# Substitutions in a minibinder against an Acinetobacter phage tail protein

The target is a phage tail protein from Acinetobacter.

Target sequence: MAKKGVLGNGTNVWILHGTVPTLTKMACISELIFGDDTAAEVDNTCLEEVEVRTNDYGLSTPGEGSLKINTDPNNATHVIALDLADRKELVGIYVGWGDGVSIPTLTGGIVELPEDRTWSWCTAILRKNSVVIGLDALNNHTIPFKRQSKVTDEFRVGL

Starting minibinder: MDLFEAFLELLDGLTTEEKVERIEEKMEELGRKGKLSKEERKLRQRTFRLKDQVQMEIYRERQ

Computed backbone of the complex, before any changes:
């Protein structure tokens, strides 16, 4: 029995947003890229520049990711995502891998990720690019996001 | 009552900044242990996710 990894097929994406926190499942995301962190040098810090000092091996600059939709004006989750991006909303992004089908829940406003699925998640500020229109192509938006956290992987339990 | 629910009760009534302090203390406490039980590993994961949600609240308060 050969296992070759987990296909991107069957991946689901949820956005945690709002002050009364709401998880919105994003329908029909065509691509998601978390981006990679970049380590920063900290060796020139003056005393007055100590406000963002961590003491670890270089301050990490969180990566920039993106998600892409072939925009469907009748898809409420596309409209929500574009509105959040238009407002540069800080959101949580929770990605369930295709190795399971469970969904996240909110308990007392706190996200719970079931252990029978692999998850990758981060926090990020969304931004909106203008629509891309081309001949013989679906109109689409890319929603870049500046991560405010590293990407955390929580692997499925019981394998 | 599970360990995470008990921890949440300790945060009740705290400001968001105070919650971050308590969460960081809990994370450090768990990080000092060499072995974590299944319940403690779950507590760590849930507390780490909670930290990010509380930090989102702080960001919004400062806007």
């Amino acid at each position: 029995m050969a296992k070759k990894g987990v296909l991107g097929n069957g991946t689901n994406v949820w956005i945690l947003h709002g002050t009364v926190p709401t998880l919105t499942k994003m329908a029909c995301i065509s691509e998601l890229i978390f981006g990679d962190d970049t380590a920063a040098e900290v060796d020139n810090t003056c005393l007055e520049e100590v406000e963002v000092r961590t003491n670890d091996y270089g301050l990490s600059t969180p990566g920039e990711g993106s998600l892409k939709i072939n925009t469907d004006p009748n898809n409420a989750t596309h409209v929500i995502a574009l509105d959040l991006a238009d407002r540069k909303e800080l959101v949580g992004i929770y990605v369930g891998w295709g190795d399971g089908v469970s969904i996240p829940t909110l308990t007392g406003g706190i996200v719970e990720l079931p252990e029978d699925r692999t998850w990758s998640w981060c926090t990020a500020i969304l931004r909106k690019n203008s629509v891309v229109i081309g001949l013989d192509a679906l109109n689409n938006h890319t929603i870049p996001f500046k991560r405010q956290s590293k990407v955390t992987d929580e692997f499925r339990v019981g394998l | 009552m599970d360990l995470f629910e008990a921890f949440l009760e300790l945060l009740d009534g705290l400001t968001t900044e105070e919650k971050v302090e308590r969460i960081e203390e809990k994370m450090e406490e768990l990080g000092r242990k060499g072995k974590l039980s299944k319940e403690e590993r779950k507590l760590r994961q849930r507390t780490f996710r909670l930290k990010d949600q509380v930090q989102m609240e702080i960001y919004r308060e400062r806007q």

All structures and effects on binding described here are computed, not measured.

## Mutant 1

Gln45→Arg + Met56→Gln comes out behind the starting design in the prediction. On binder helix 3, Arg45 gains a salt bridge to target Glu115, while Gln56 keeps methionine's contacts with target Leu90, Val91 and Thr123. Placing an amide on this largely nonpolar patch may be costly here, where it finds no hydrogen bond.

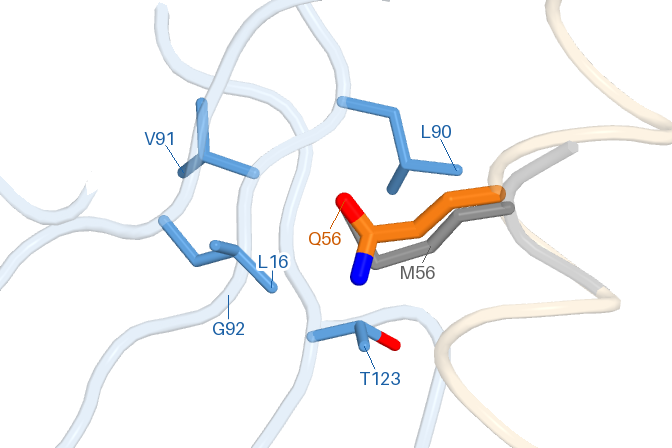
Met56→Gln, with the old side chain gray, the new one orange, and target residues including Leu90, Val91 and Thr123 blue. Each close-up shows one of several predicted models, with close polar atoms joined by dashes; only those that persist from model to model count as bonds in the text.

## Mutant 2

With Arg46→Leu + Arg49→Lys + Met56→Leu, predicted affinity decreases sharply. In the parent, still the starting design, both arginines pair with target Glu112, and Arg49 also reaches target Glu154. The mutant cannot be placed reliably, but weakening this charge network is a plausible cause.

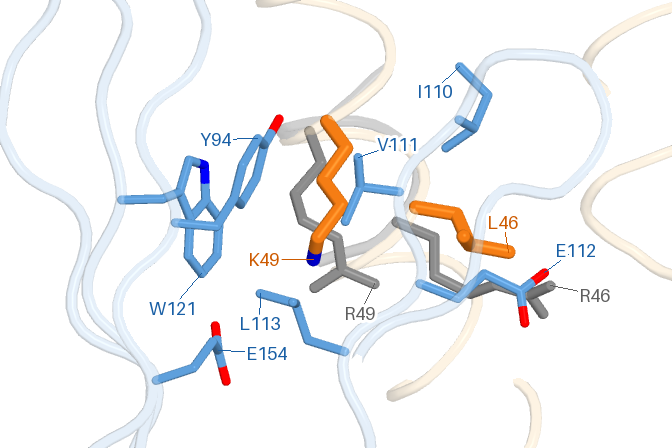
Arg49→Lys and Arg46→Leu near target Glu112, Trp121 and Glu154.

## Mutant 3

Arg49→Glu + Arg60→Lys is strongly disfavored by the calculation and yields no dependable complex. Glu49 would put negative charge beside target Glu112 and Glu154, probably turning attraction into repulsion. The parent's hydrogen bond from Arg60 to the target's Leu90 backbone is also at risk.

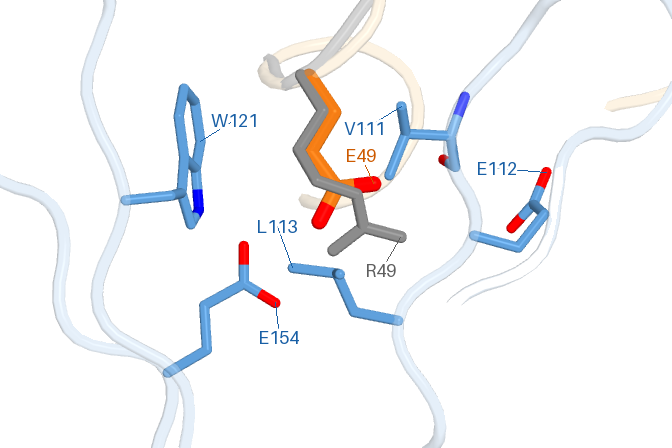
Arg49→Glu overlaid on the parent's pose, beside target Glu112 and Glu154.

## Mutant 4

Gln45→Arg + Gln53→Ile ranks lower than the parent. Binder Gln53 lies against target Leu16, Ile110 and Val111 and hydrogen-bonds to the backbone of Gly109 and Val111. Isoleucine cannot make these bonds and only grazes the site, a loss that apparently outweighs Arg45's new bonds to target Glu115 and Phe155.

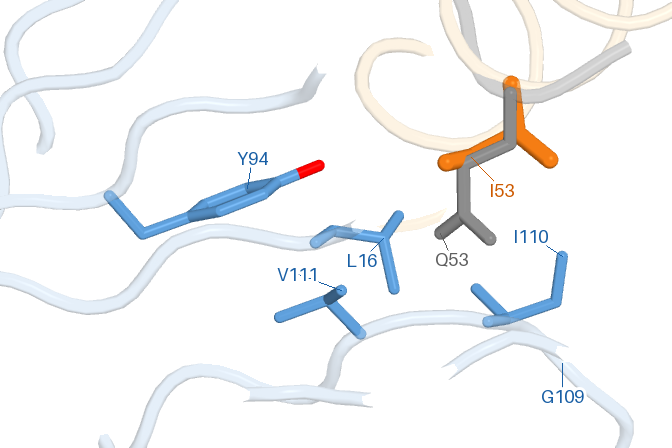
Gln53→Ile among target Leu16, Tyr94 and Gly109.

## Mutant 5

Phe4→Tyr + Arg60→Leu is predicted to be very harmful, leaving the binding geometry uncertain. Tyrosine adds a hydroxyl where binder helix 1 meets target Ile110, and leucine removes the side-chain hydrogen bond to the target's Leu90 backbone. Either could be responsible.

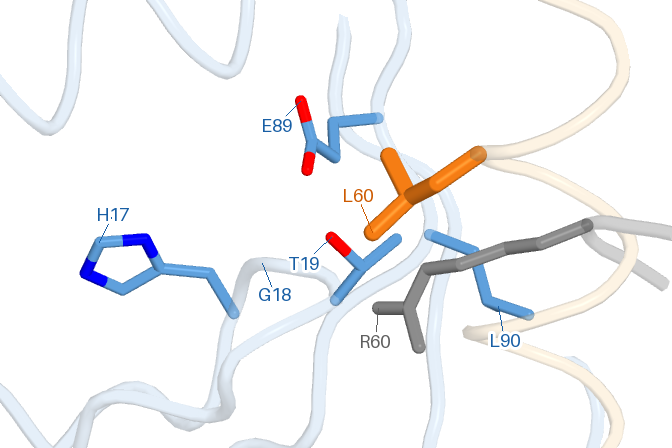
Arg60→Leu near target Thr19, Glu89 and Leu90.

## Mutant 6

Lys42→Tyr + Gln53→Phe falls far behind in the prediction. Tyrosine cannot keep lysine's salt bridge to target Glu115, and phenylalanine puts a bulky ring where glutamine bonds to the target backbone. Without a trustworthy structure, these lost polar contacts are only a likely explanation.

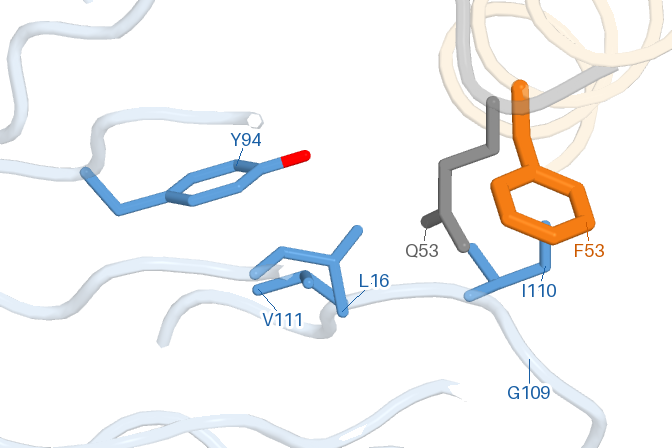
Gln53→Phe beside target Gly109, Ile110 and Val111.

## Mutant 7

For Phe4→Tyr + Arg46→Tyr, predicted affinity drops steeply, and no clear docking emerges. The parent's Phe4 rests on target Ile110, and its Arg46 pairs with neighboring Glu112. Losing that charge may matter, although Tyr4 also appears in mutant 5 and could contribute.

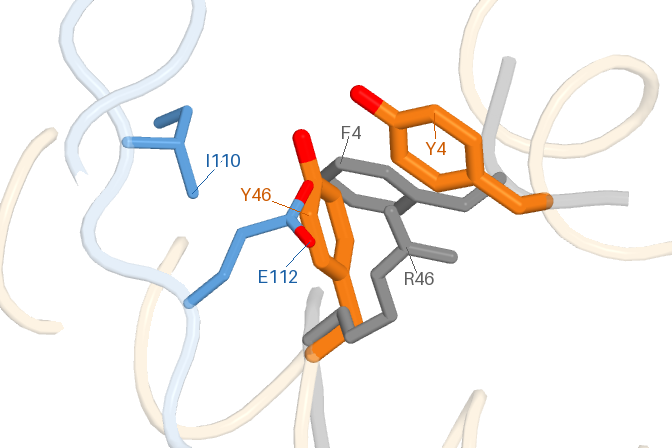
Arg46→Tyr and Phe4→Tyr with target Ile110 and Glu112.

## Mutant 8

The calculation heavily disfavors Lys42→Arg + Gln53→Ile. Binder position 42 keeps its charge, so suspicion falls on the loss of Gln53's hydrogen bonds. The complex is too uncertain to show why the penalty exceeds that of mutant 4.

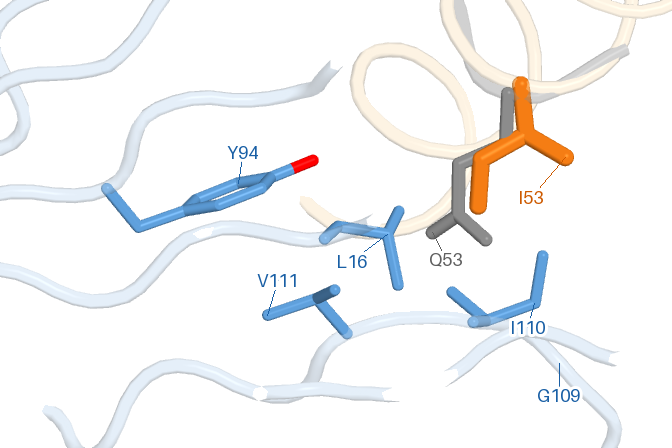
Gln53→Ile with target Leu16, Gly109 and Val111.

## Mutant 9

Gln45→Arg + Tyr59→His comes out ahead in the prediction and becomes the parent. Whereas Gln45 only brushes target Glu154, the longer arginine lies against it and hydrogen-bonds to the target's Phe155 backbone. His59 keeps tyrosine's contact with target Leu90 but loses Ile125. The added bond may help, yet Arg45 also occurs in two lower-ranked mutants and cannot take the credit alone.

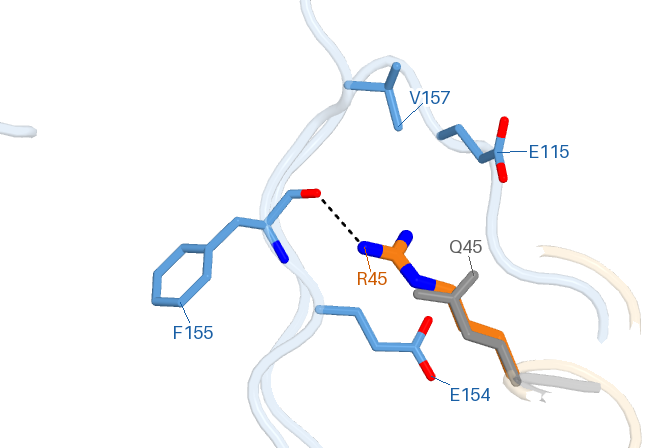
Gln45→Arg near target Glu115, Glu154 and Phe155.

## Mutant 10

Phe48→Tyr + Arg49→Lys + Arg60→Glu ranks far below the new parent, with no reliable placement. As in mutant 2, lysine may fail to span target Glu112 and Glu154 as arginine's broad guanidinium group does. Glu60 also cannot donate Arg60's hydrogen bonds to the target backbone at Gly18 and Leu90.

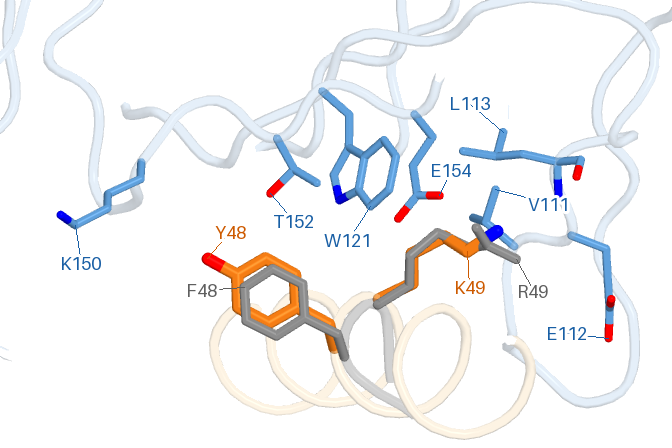
Arg49→Lys and Phe48→Tyr near target Glu112, Trp121, Thr152 and Glu154.

## Mutant 11

Arg46→Glu + Asp52→Asn greatly decreases predicted affinity. Glu46 would face target Glu112 with like charge, while Asn52 neutralizes a side chain resting on target Trp121. Repulsion is the simpler reading, though the mutant's contacts remain unresolved.

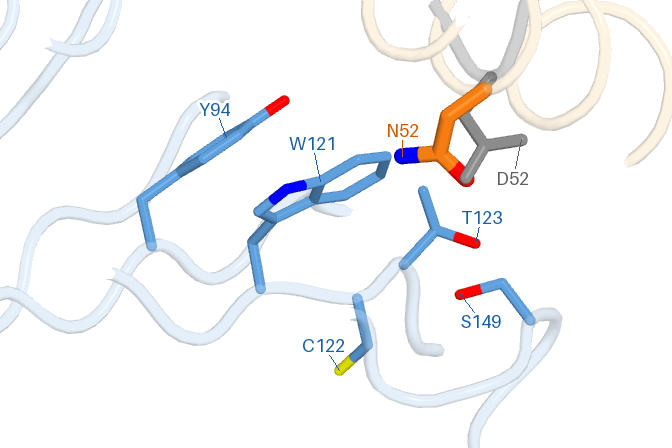
Asp52→Asn superimposed on the parent's pose, near target Trp121 and Thr123.

## Mutant 12

Asp52→Leu + His59→Trp is predicted to be severely harmful. Both substitutions add bulk, at positions touching target Trp121 and Leu90 respectively. Crowding is possible, but there is no credible complex to confirm it.

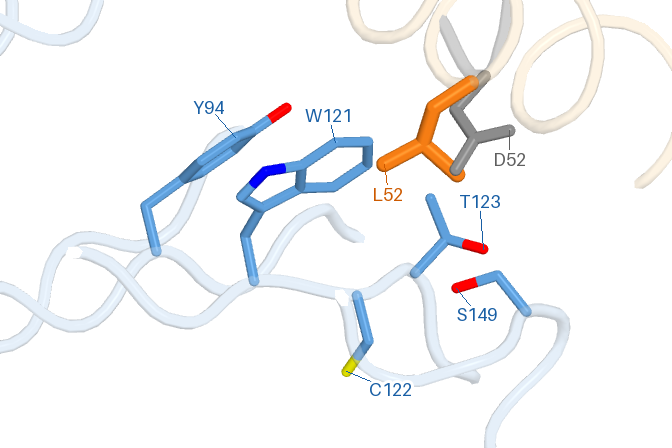
Asp52→Leu laid onto the parent's pose, near target Tyr94, Trp121 and Thr123.

## Mutant 13

Phe4→Leu + Arg46→Glu comes out far behind in the prediction, with no settled binding mode. Leucine offers target Ile110 a smaller nonpolar surface, and glutamate again reverses the charge facing target Glu112. Together with mutants 2, 7 and 11, this suggests that binder Arg46 matters, although it is never changed alone.

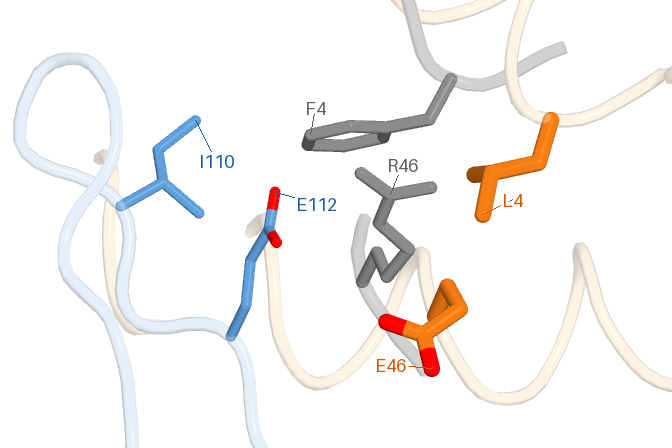
Arg46→Glu and Phe4→Leu beside target Ile110 and Glu112.

## Mutant 14

With Lys42→Arg + Phe48→Lys, predicted affinity increases, and both substitutions are carried forward. The parent's Lys42 scarcely reaches target Glu115, whereas Arg42 lies against it and forms a salt bridge. Lys48 preserves the contacts with target Trp121 and Thr152, and binder Arg49 gains a hydrogen bond to the target's Val111 backbone. Lysine's methylene chain may stand in for the ring while its charge suits the acidic surroundings.

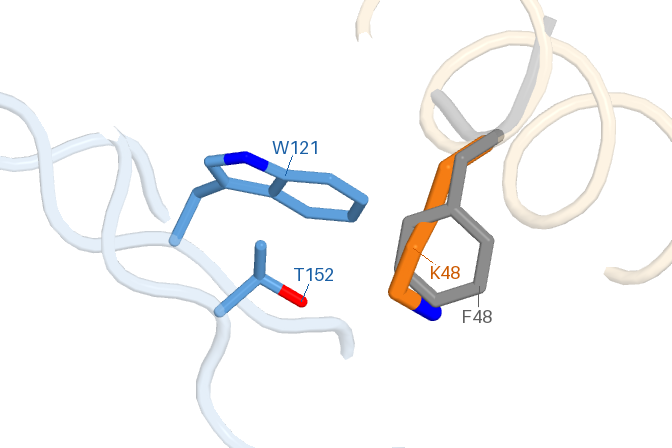
Phe48→Lys against target Trp121 and Thr152.

## Mutant 15

Arg45→His + Met56→Tyr ranks much lower and cannot be docked with confidence. Histidine may be too short to reach the target's Phe155 backbone, and tyrosine may fit target Leu90, Val91 and Thr123 less readily than flexible methionine does.

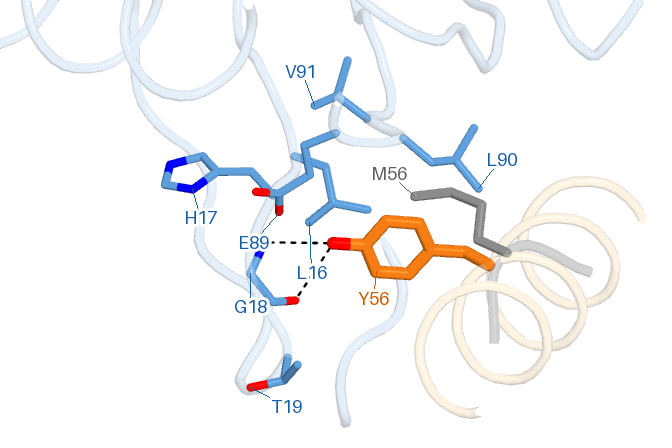
Met56→Tyr near target Leu16, Leu90 and Val91.

## Mutant 16

Arg44→Gln + Asp52→Gly + Met56→Gln is favored by the calculation and becomes the parent. Binder position 44 makes no steady contact before or after, and Gly52 gives up target Trp121, only skimming Thr123. Unlike in mutant 1, Gln56 hydrogen-bonds to the target backbone at Leu16 and Leu90. Binder Gln63 gains a backbone bond to target Lys88, while Arg49 and Arg60 lose theirs to target Val111 and Leu90. Removing the side chain at 52 may let Gln56 settle differently, but no mutant isolates this effect.

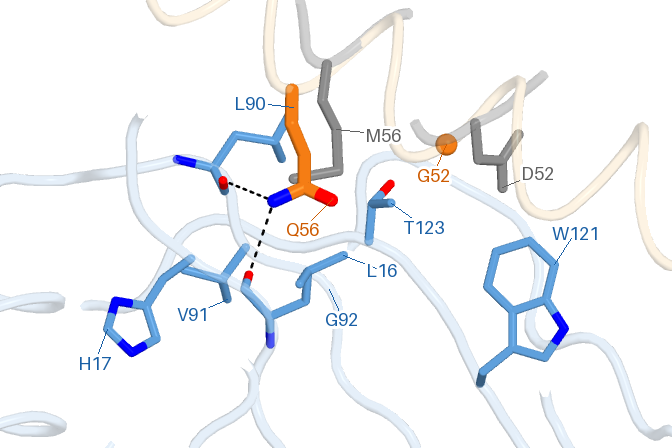
Met56→Gln and Asp52→Gly among target Leu16, Leu90, Trp121 and Thr123.

## Mutant 17

Gln53→Ile + Arg60→Leu decreases predicted affinity. Ile53 still touches target Leu16 and Ile110 but lacks glutamine's backbone bonds. Leu60 likewise stays in contact while surrendering a salt bridge to target Glu89 and a hydrogen bond to the Gly18 backbone. Nonpolar contact seems a poor replacement for these interactions.

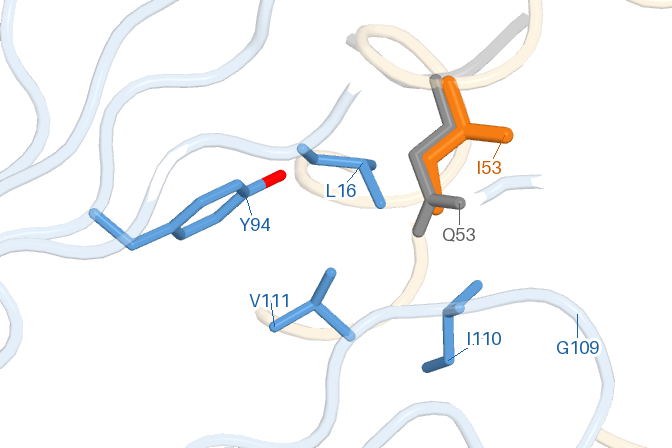
Gln53→Ile beside target Leu16, Ile110 and Val111.

## What the target asks of a binder

The best design is mutant 16, which ranks far above the start and has a confidently predicted interface. It carries Lys42→Arg + Arg44→Gln + Gln45→Arg + Phe48→Lys + Asp52→Gly + Met56→Gln + Tyr59→His.

Final minibinder: MDLFEAFLELLDGLTTEEKVERIEEKMEELGRKGKLSKEERRLQRRTKRLKGQVQQEIHRERQ

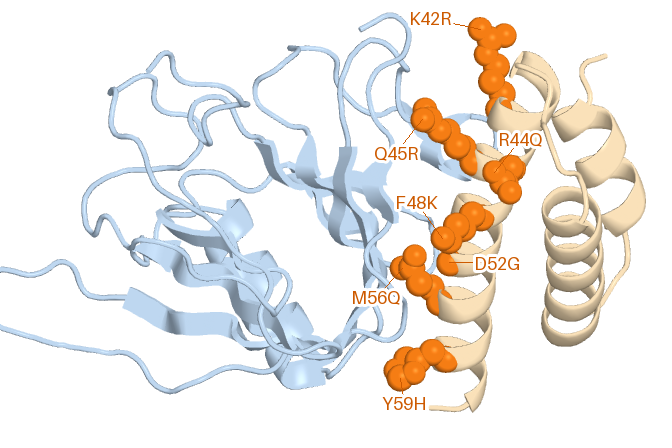
The final complex, with the target pale blue, the binder pale orange, and side chains that differ from the start as orange spheres.

The predictions favor long, positive side chains along binder helix 3. Arg42 pairs with target Glu115, Arg46 with Glu112, Arg49 with Glu112 and Glu154, and Arg60 with Glu89. Binder Lys48 lies against target Trp121 and hydrogen-bonds to Thr152.

They also favor polar side chains that reach the target's backbone: binder Arg45 to Phe155, Gln53 to Gly109 and Val111, Gln56 to Leu16 and Leu90, and His59 and Gln63 to Lys88. Gln56 appears to depend on context, coming out ahead only in the design that also has Gly52. Nonpolar binder residues Phe4, Leu8 and Leu50 gather around target Ile110.

The calculations disfavor designs that replace Arg46, Arg49 or Arg60, even with lysine at 49 or 60, as well as those that make position 53 hydrophobic, alter Phe4, or add bulk at 52, 56 or 59. Because every mutant combines substitutions, each of these single-position preferences remains an inference.